Mutating a minibinder against a WYL domain-containing protein

The binder covers a mostly helical surface of a bacterial WYL domain-containing protein. Isoleucines, leucines and a tyrosine form a hydrophobic patch there, bordered by arginines, lysines, glutamates and the target's N-terminal loop. All structures and outcomes here are computed rather than measured, and changes in binding reflect how each variant's predicted interface is rated.

Target sequence: MKRIGEYYRETVMSLPKKERELREFEHISDELTIERDLFGWQLYSDKKYIECRSEEEARYLRVFFSMGLNEIYVPKNDEYLKSILPELEKLKKRTDEIIDDYLYGILSRKKRAQIRHAVYMEITAQET

Starting binder, 64 residues: QGLKDLTPEERKVFEELEALFKKHGLPYEEVIQPQIDEVFKDDEIFFGTLENVLEAMKKVLNSQ

At the start, the binder's third helix runs along the patch, its second helix meets target Arg94, Tyr102 and Ile106, and its first helix and the following loop reach target Ile106 and Leu107. Each mutant is made from, and compared with, the baseline, meaning the best design so far.

1. Carrying arginine in place of Asp42, the binder forms a predicted interaction with the target that about matches that of the baseline. Asp42, on the binder's second helix, makes a salt bridge with target Arg94, whereas the arginine finds no stable partner. Binder Asp43 takes over that bridge, which may explain why the charge reversal is tolerated. Binder Glu51 also loses its bridge to target Arg3. The baseline stays.

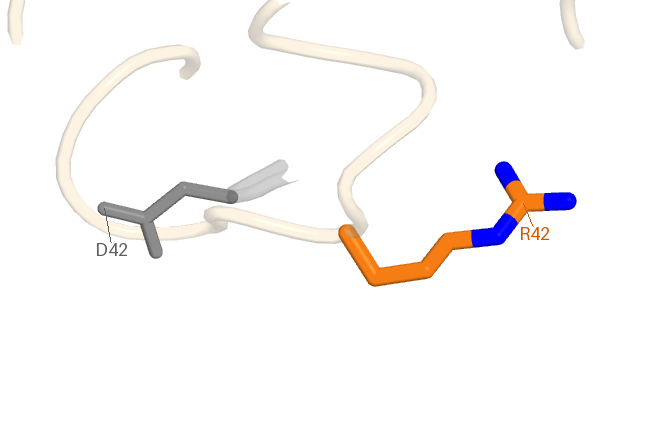
Arginine (orange) in place of binder Asp42 (gray), with the old binder laid onto the new pose; target residues, blue in close-ups, are too distant to be drawn here. In every panel, a dashed line is a polar contact in that particular model; the description keeps to bonds found in a majority of the models.

2. As a result of aspartate in place of Glu55, predicted affinity toward the target is gained. Either acid, on the binder's third helix, forms a salt bridge with target Arg3, and in the mutant binder Glu51 gives up its own bridge to that arginine. Aspartate is one methylene shorter and may hold the charge pair with less flexibility, though the contacts do not settle this. The mutation is carried forward.

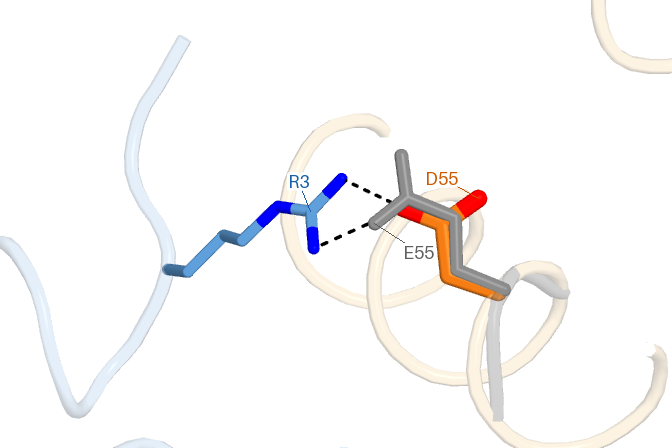
Aspartate in place of binder Glu55, with target Arg3.

3. Our calculations indicate that lysine in place of Leu50 strongly disfavors complex formation with the target. Leu50, on the binder's third helix, rests against target Ile98, and the mutant cannot be placed reliably on the target. A likely reason is the cost of taking a charged group out of water and setting it against a hydrocarbon surface. Leu50 is retained.

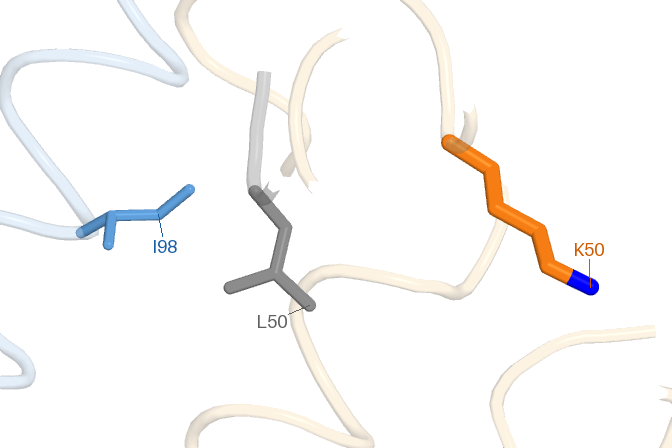
Lysine in place of binder Leu50, laid onto the earlier design's pose, with target Ile98.

4. This mutant has tryptophan in place of Thr49, phenylalanine in place of Leu50 and leucine in place of Met57; predicted target binding is greatly diminished. In the baseline's third helix, Thr49 touches target Arg94, Thr95 and Ile98, Leu50 meets target Ile98, and Met57 meets target Leu103 and Ile115. No dependable complex emerges for the mutant. Adjacent aromatic rings may crowd the helix off the surface, but no single mutation can be blamed, and none is kept.

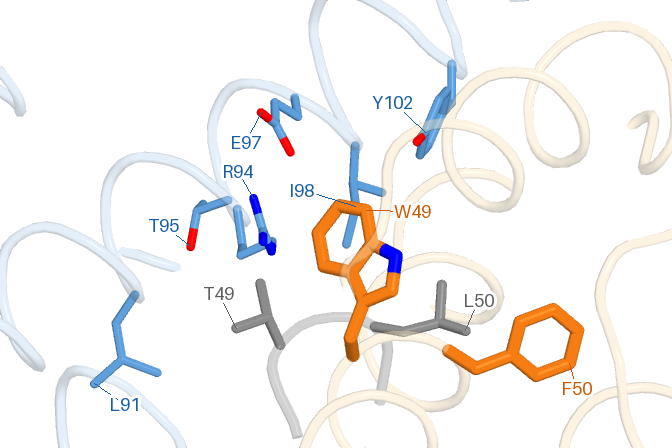
Tryptophan and phenylalanine in place of binder Thr49 and Leu50, laid onto the earlier pose, with target Leu91, Arg94, Thr95, Glu97, Ile98 and Tyr102.

5. With valine in place of Pro27 and glutamine in place of Glu51, modelled binding to the target is severely impaired. Binder Pro27 sits in a loop against target Ile106, while binder Glu51 only grazes target Met1 and Arg3. The mutant's position on the target is uncertain. Losing proline may loosen the loop, and losing the acid may reduce attraction to a basic region, but these effects cannot be separated. Both mutations are dropped.

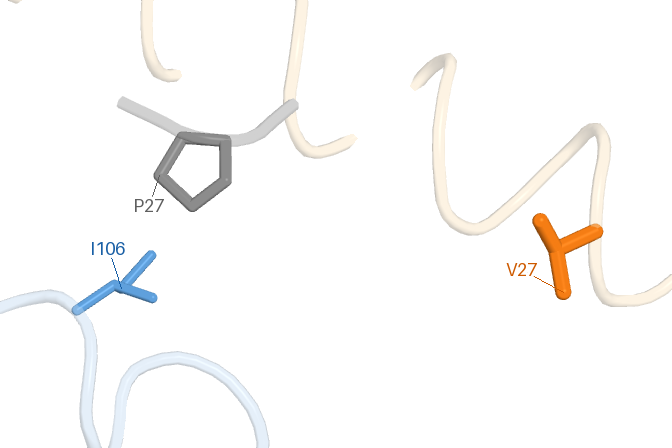
Valine in place of binder Pro27, laid onto the earlier pose, with target Ile106.

6. Taken alone, the variant with serine in place of Leu50 is expected to bind the target far less tightly than the baseline. Serine is small and polar, a poor substitute for leucine against target Ile98, and again no convincing complex forms. Since both a long charged residue and a short neutral one fare badly, the shared cause is probably lost hydrophobic packing. The baseline is unchanged.

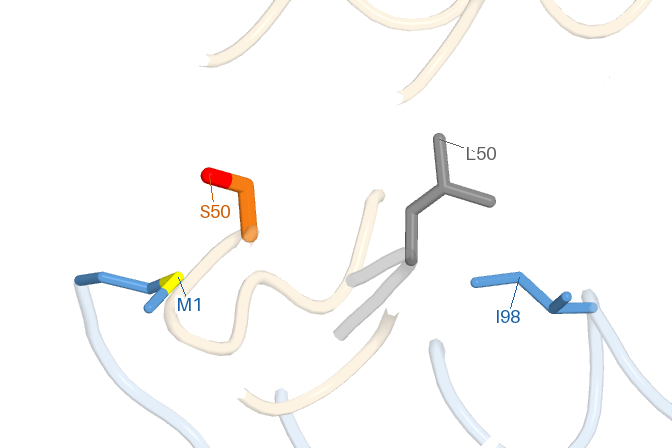
Serine in place of binder Leu50, laid onto the earlier pose, with target Met1 and Ile98.

7. Carrying glutamine in place of Asn52 and alanine in place of Val60, the binder forms a predicted interaction much weaker than the baseline's. On the binder's third helix, Asn52 lies against target Arg3 and hydrogen-bonds to target Glu122, while Val60 covers target Gln114 and Ile115. The mutant has no well-defined placement. The longer amide may fit poorly, the alanine may leave a gap, or both. Neither mutation is kept.

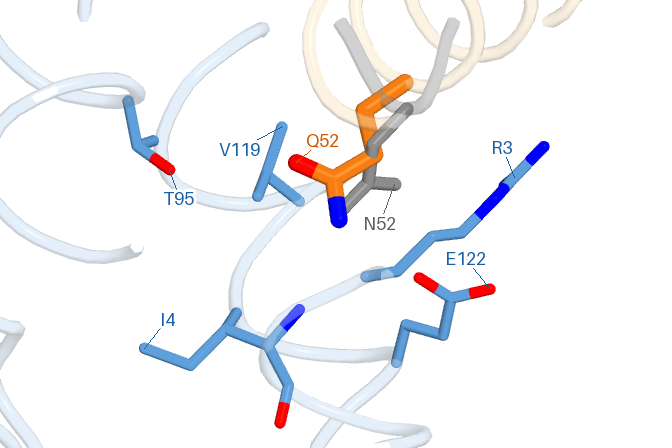
Glutamine in place of binder Asn52, laid onto the earlier pose, with target Arg3, Ile4, Thr95, Val119 and Glu122.

8. As a result of glutamine in place of Glu10, leucine in place of Phe47 and alanine in place of Gly48, computed affinity is gained. Binder positions 10 and 47, on the first and third helices, make no lasting target contact before or after. Binder Gly48 only brushes target Met1, Lys2 and Arg3, whereas alanine settles against that lysine. Binder Leu61 meanwhile leaves target Lys111. Alanine's added methyl and helix preference could explain the gain, but its effect is not isolated. All three mutations enter the baseline.

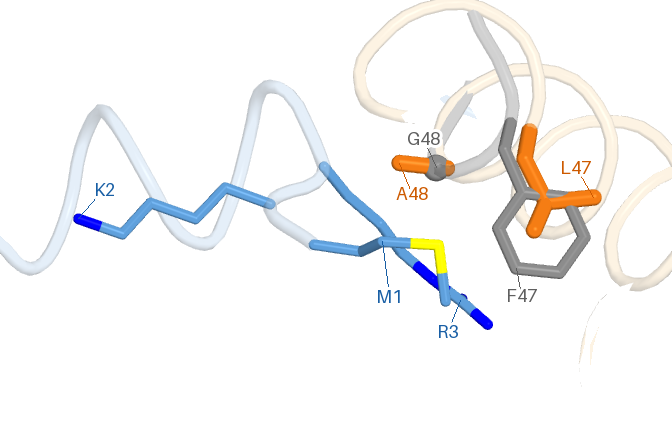
Alanine and leucine in place of binder Gly48 and Phe47, with target Met1, Lys2 and Arg3.

9. Our calculations indicate that tryptophan in place of Asp42 disfavors complex formation. In this baseline, target Arg94 pairs with binder Glu38, and neither aspartate nor tryptophan at binder position 42 holds a target contact. The mutant loses the Glu38 salt bridge, although binder Gln35 gains a hydrogen bond to target Tyr102. The bulky ring may act indirectly, by disturbing the nearby charge pair. Asp42 stays.

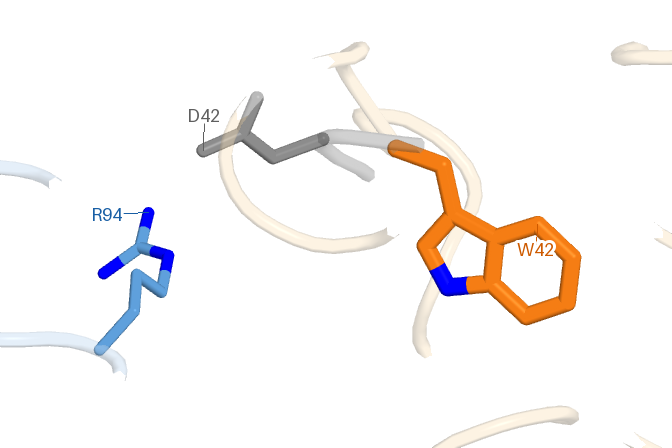
Tryptophan in place of binder Asp42, with target Arg94.

10. This mutant has tryptophan in place of Asn52; predicted target binding is sharply diminished. Binder Asn52 lies against target Arg3 in the baseline, and with tryptophan the modelled complex becomes unreliable. There may be little room beside the target's N-terminal loop, a reading that also fits the earlier mutant containing glutamine here. The mutation is discarded.

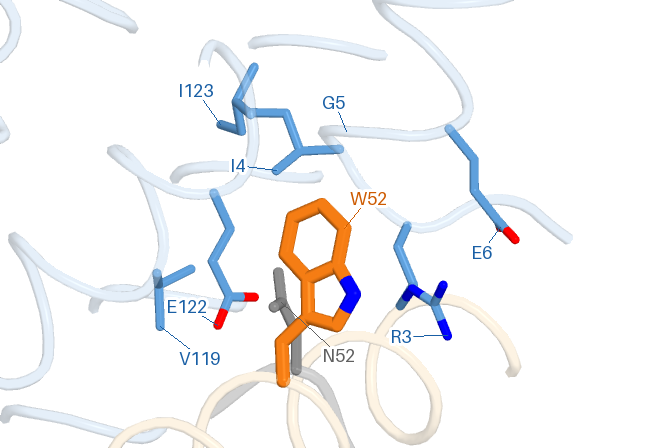
Tryptophan in place of binder Asn52, with target Arg3, Ile4, Gly5, Glu6, Val119, Glu122 and Ile123.

11. With glutamine in place of Met57, predicted binding to the target is heavily impaired. Binder Met57 nestles against target Leu103 and Ile115, and the mutant finds no trustworthy docking arrangement. Glutamine has a similar reach but ends in a polar amide, which suggests that this site needs hydrophobic character and that length is not enough. Met57 remains.

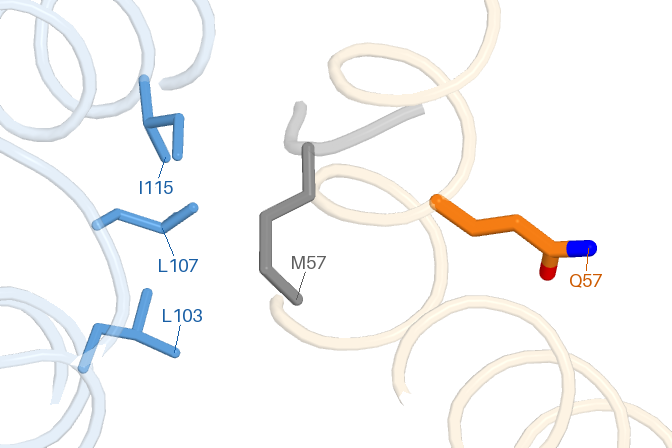
Glutamine in place of binder Met57, laid onto the earlier pose, with target Leu103, Leu107 and Ile115.

12. Taken alone, the variant with methionine in place of Gln35 may well bind more tightly than the baseline, according to the prediction. Both side chains reach from the binder's second helix to target Tyr102. The partner is unchanged, so the gain plausibly comes from a flexible, nonpolar thioether suiting the aromatic ring better than an amide does. This mutant becomes the baseline.

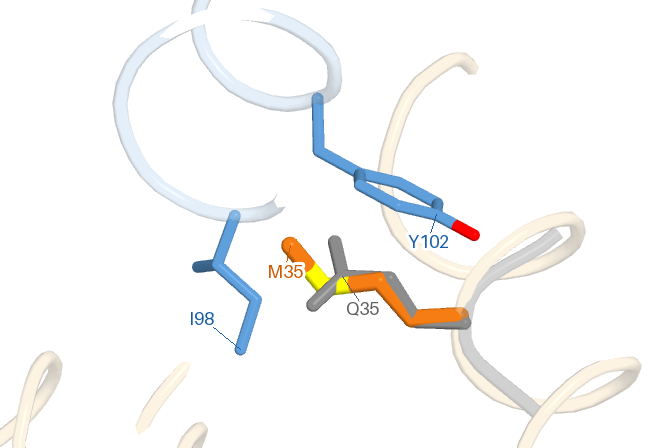
Methionine in place of binder Gln35, with target Ile98 and Tyr102.

13. Carrying isoleucine in place of Thr49, the binder forms a modelled interaction weaker than the baseline's. Isoleucine keeps threonine's contacts with target Arg94, Thr95 and Ile98 and adds target Leu91. Binder Glu44 now meets target Met1, while binder Ala48 leaves target Lys2. The larger side chain may shift the helix unfavorably, so touching more of the target need not mean fitting better. The mutation is not kept.

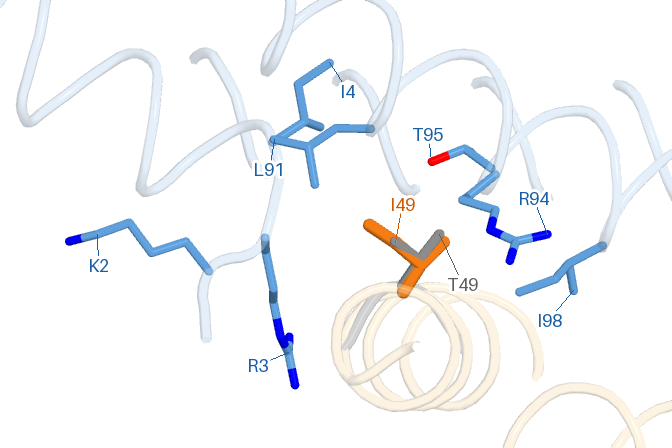
Isoleucine in place of binder Thr49, with target Lys2, Arg3, Ile4, Leu91, Arg94, Thr95 and Ile98.

14. As a result of methionine in place of Val31, predicted affinity is neither clearly gained nor lost. Either residue, on the binder's second helix, leans on target Ile106. Binder Phe21 picks up target Leu103, while binder Ile45 parts from target Leu91. These changes may offset each other, or the position may simply accept either nonpolar side chain. The baseline keeps Val31.

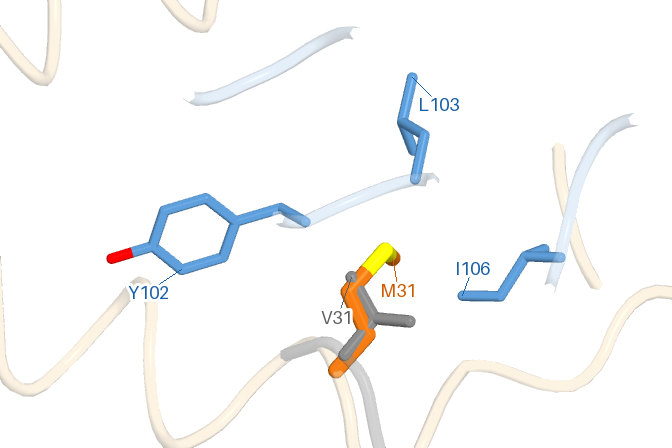
Methionine in place of binder Val31, with target Tyr102, Leu103 and Ile106.

15. Our calculations indicate that threonine in place of Val53, serine in place of Asp55 and phenylalanine in place of Met57 together strongly disfavor complex formation. Along the binder's third helix, threonine keeps target Ile98 but loses target Ile99, and serine gives up the salt bridge to target Arg3. Phenylalanine retains target Leu103 and Ile115 and adds target Leu107, while binder Ala48 loses target Lys2. Lost packing and charge pairing may outweigh the ring's added reach, though each mutation's share is unknown. None is carried forward.

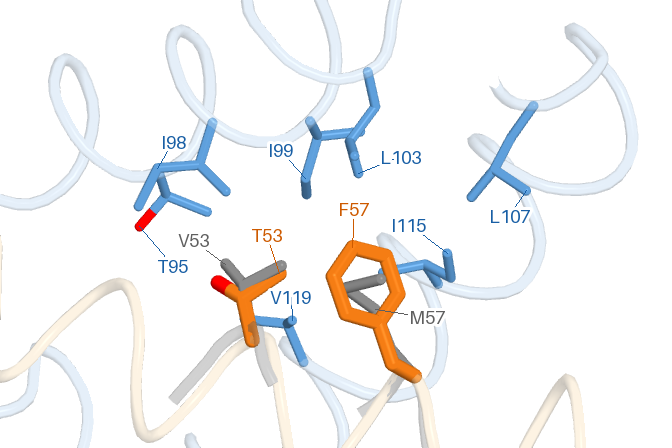
Threonine and phenylalanine in place of binder Val53 and Met57, with target Thr95, Ile98, Ile99, Leu103, Leu107, Ile115 and Val119.

16. This mutant has methionine in place of Phe46 and glutamine in place of Met57; computed target binding is greatly diminished. Phe46, on the binder's third helix, spans target Arg94, Ile98 and Tyr102, and binder Met57 covers target Leu103 and Ile115. The mutant cannot be positioned with any certainty. Glutamine alone was very damaging in mutant 11, so this result says little about replacing Phe46. The baseline stands.

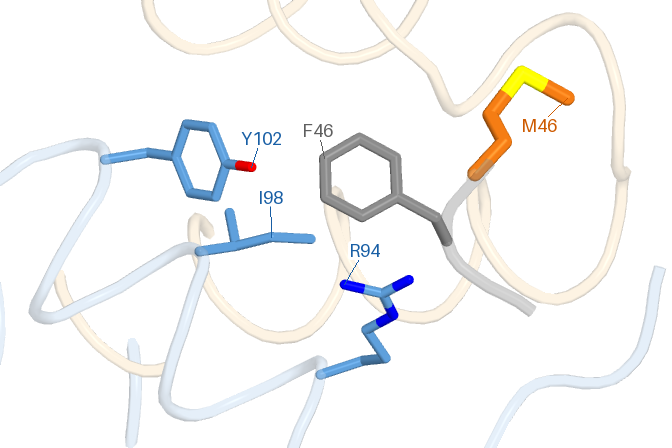
Methionine in place of binder Phe46, laid onto the earlier pose, with target Arg94, Ile98 and Tyr102.

17. With arginine in place of Glu30 and alanine in place of Thr49, predicted binding to the target is improved. Glu30, on the binder's second helix, has no regular partner, and the arginine only skims target Gly105 and Ile106. Alanine keeps target Arg94 but releases target Thr95 and Ile98. Target Ile106 gains binder Leu26 and loses binder Val31, and binder Ala48 leaves target Lys2. A smaller residue at binder position 49 may let the helix seat better, consistent with mutant 13, but the arginine may also contribute. Both mutations are kept.

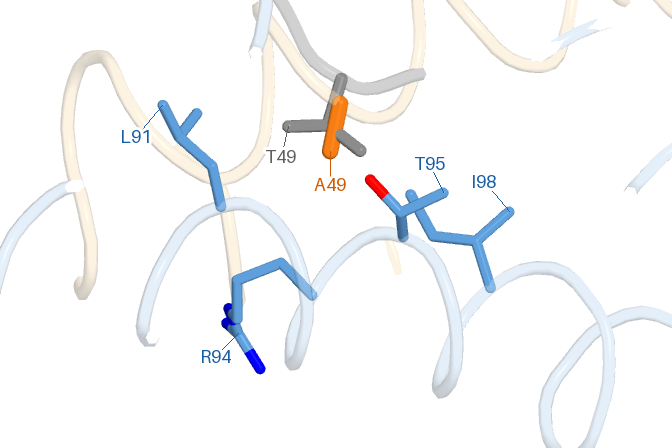
Alanine in place of binder Thr49, with target Leu91, Arg94, Thr95 and Ile98.

Mutant 17 is the best design overall, with a confidently modelled interface and predicted binding far better than that of the starting binder. Its new residues are Gln10, Arg30, Met35, Leu47, Ala48, Ala49 and Asp55.

Final binder: QGLKDLTPEQRKVFEELEALFKKHGLPYERVIQPMIDEVFKDDEIFLAALENVLDAMKKVLNSQ

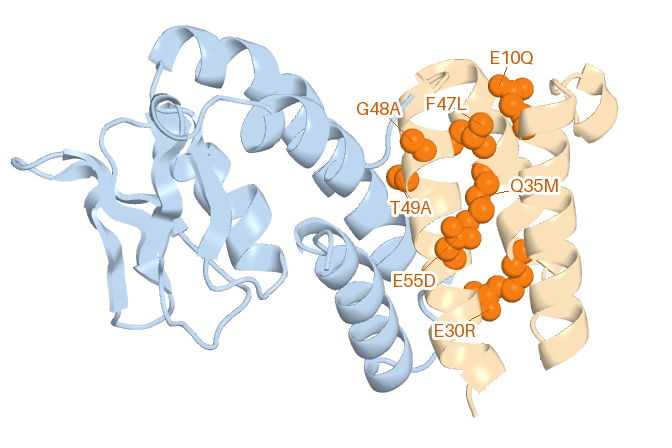
The whole final complex, with the target pale blue, the binder pale orange and side chains that differ from the start as orange spheres.

The predictions favor a binder whose third helix presents a hydrophobic face to this target. Binder Phe46, Leu50 and Val53 gather around target Ile98, binder Ala56, Met57 and Val60 surround target Ile115, and binder Ile45 extends the face toward target Leu91. The evidence is clearest for Leu50 and Met57 of the binder, where single polar replacements are very costly. Alongside, methionine is preferred to glutamine at binder position 35 against target Tyr102, and the nonpolar binder residues Phe21, Leu26 and Pro27 cover target Ile106.

At the rim, the favored design pairs acids with arginines: binder Asp55, preferred to glutamate, with target Arg3, and binder Glu38 with target Arg94. Compact side chains appear to suit binder positions 48, 49 and 52, although the alanines at 48 and 49 each arrive together with other mutations. The predictions argue against polar or charged residues on the hydrophobic face, added bulk at binder positions 49 and 52, and tryptophan at binder position 42.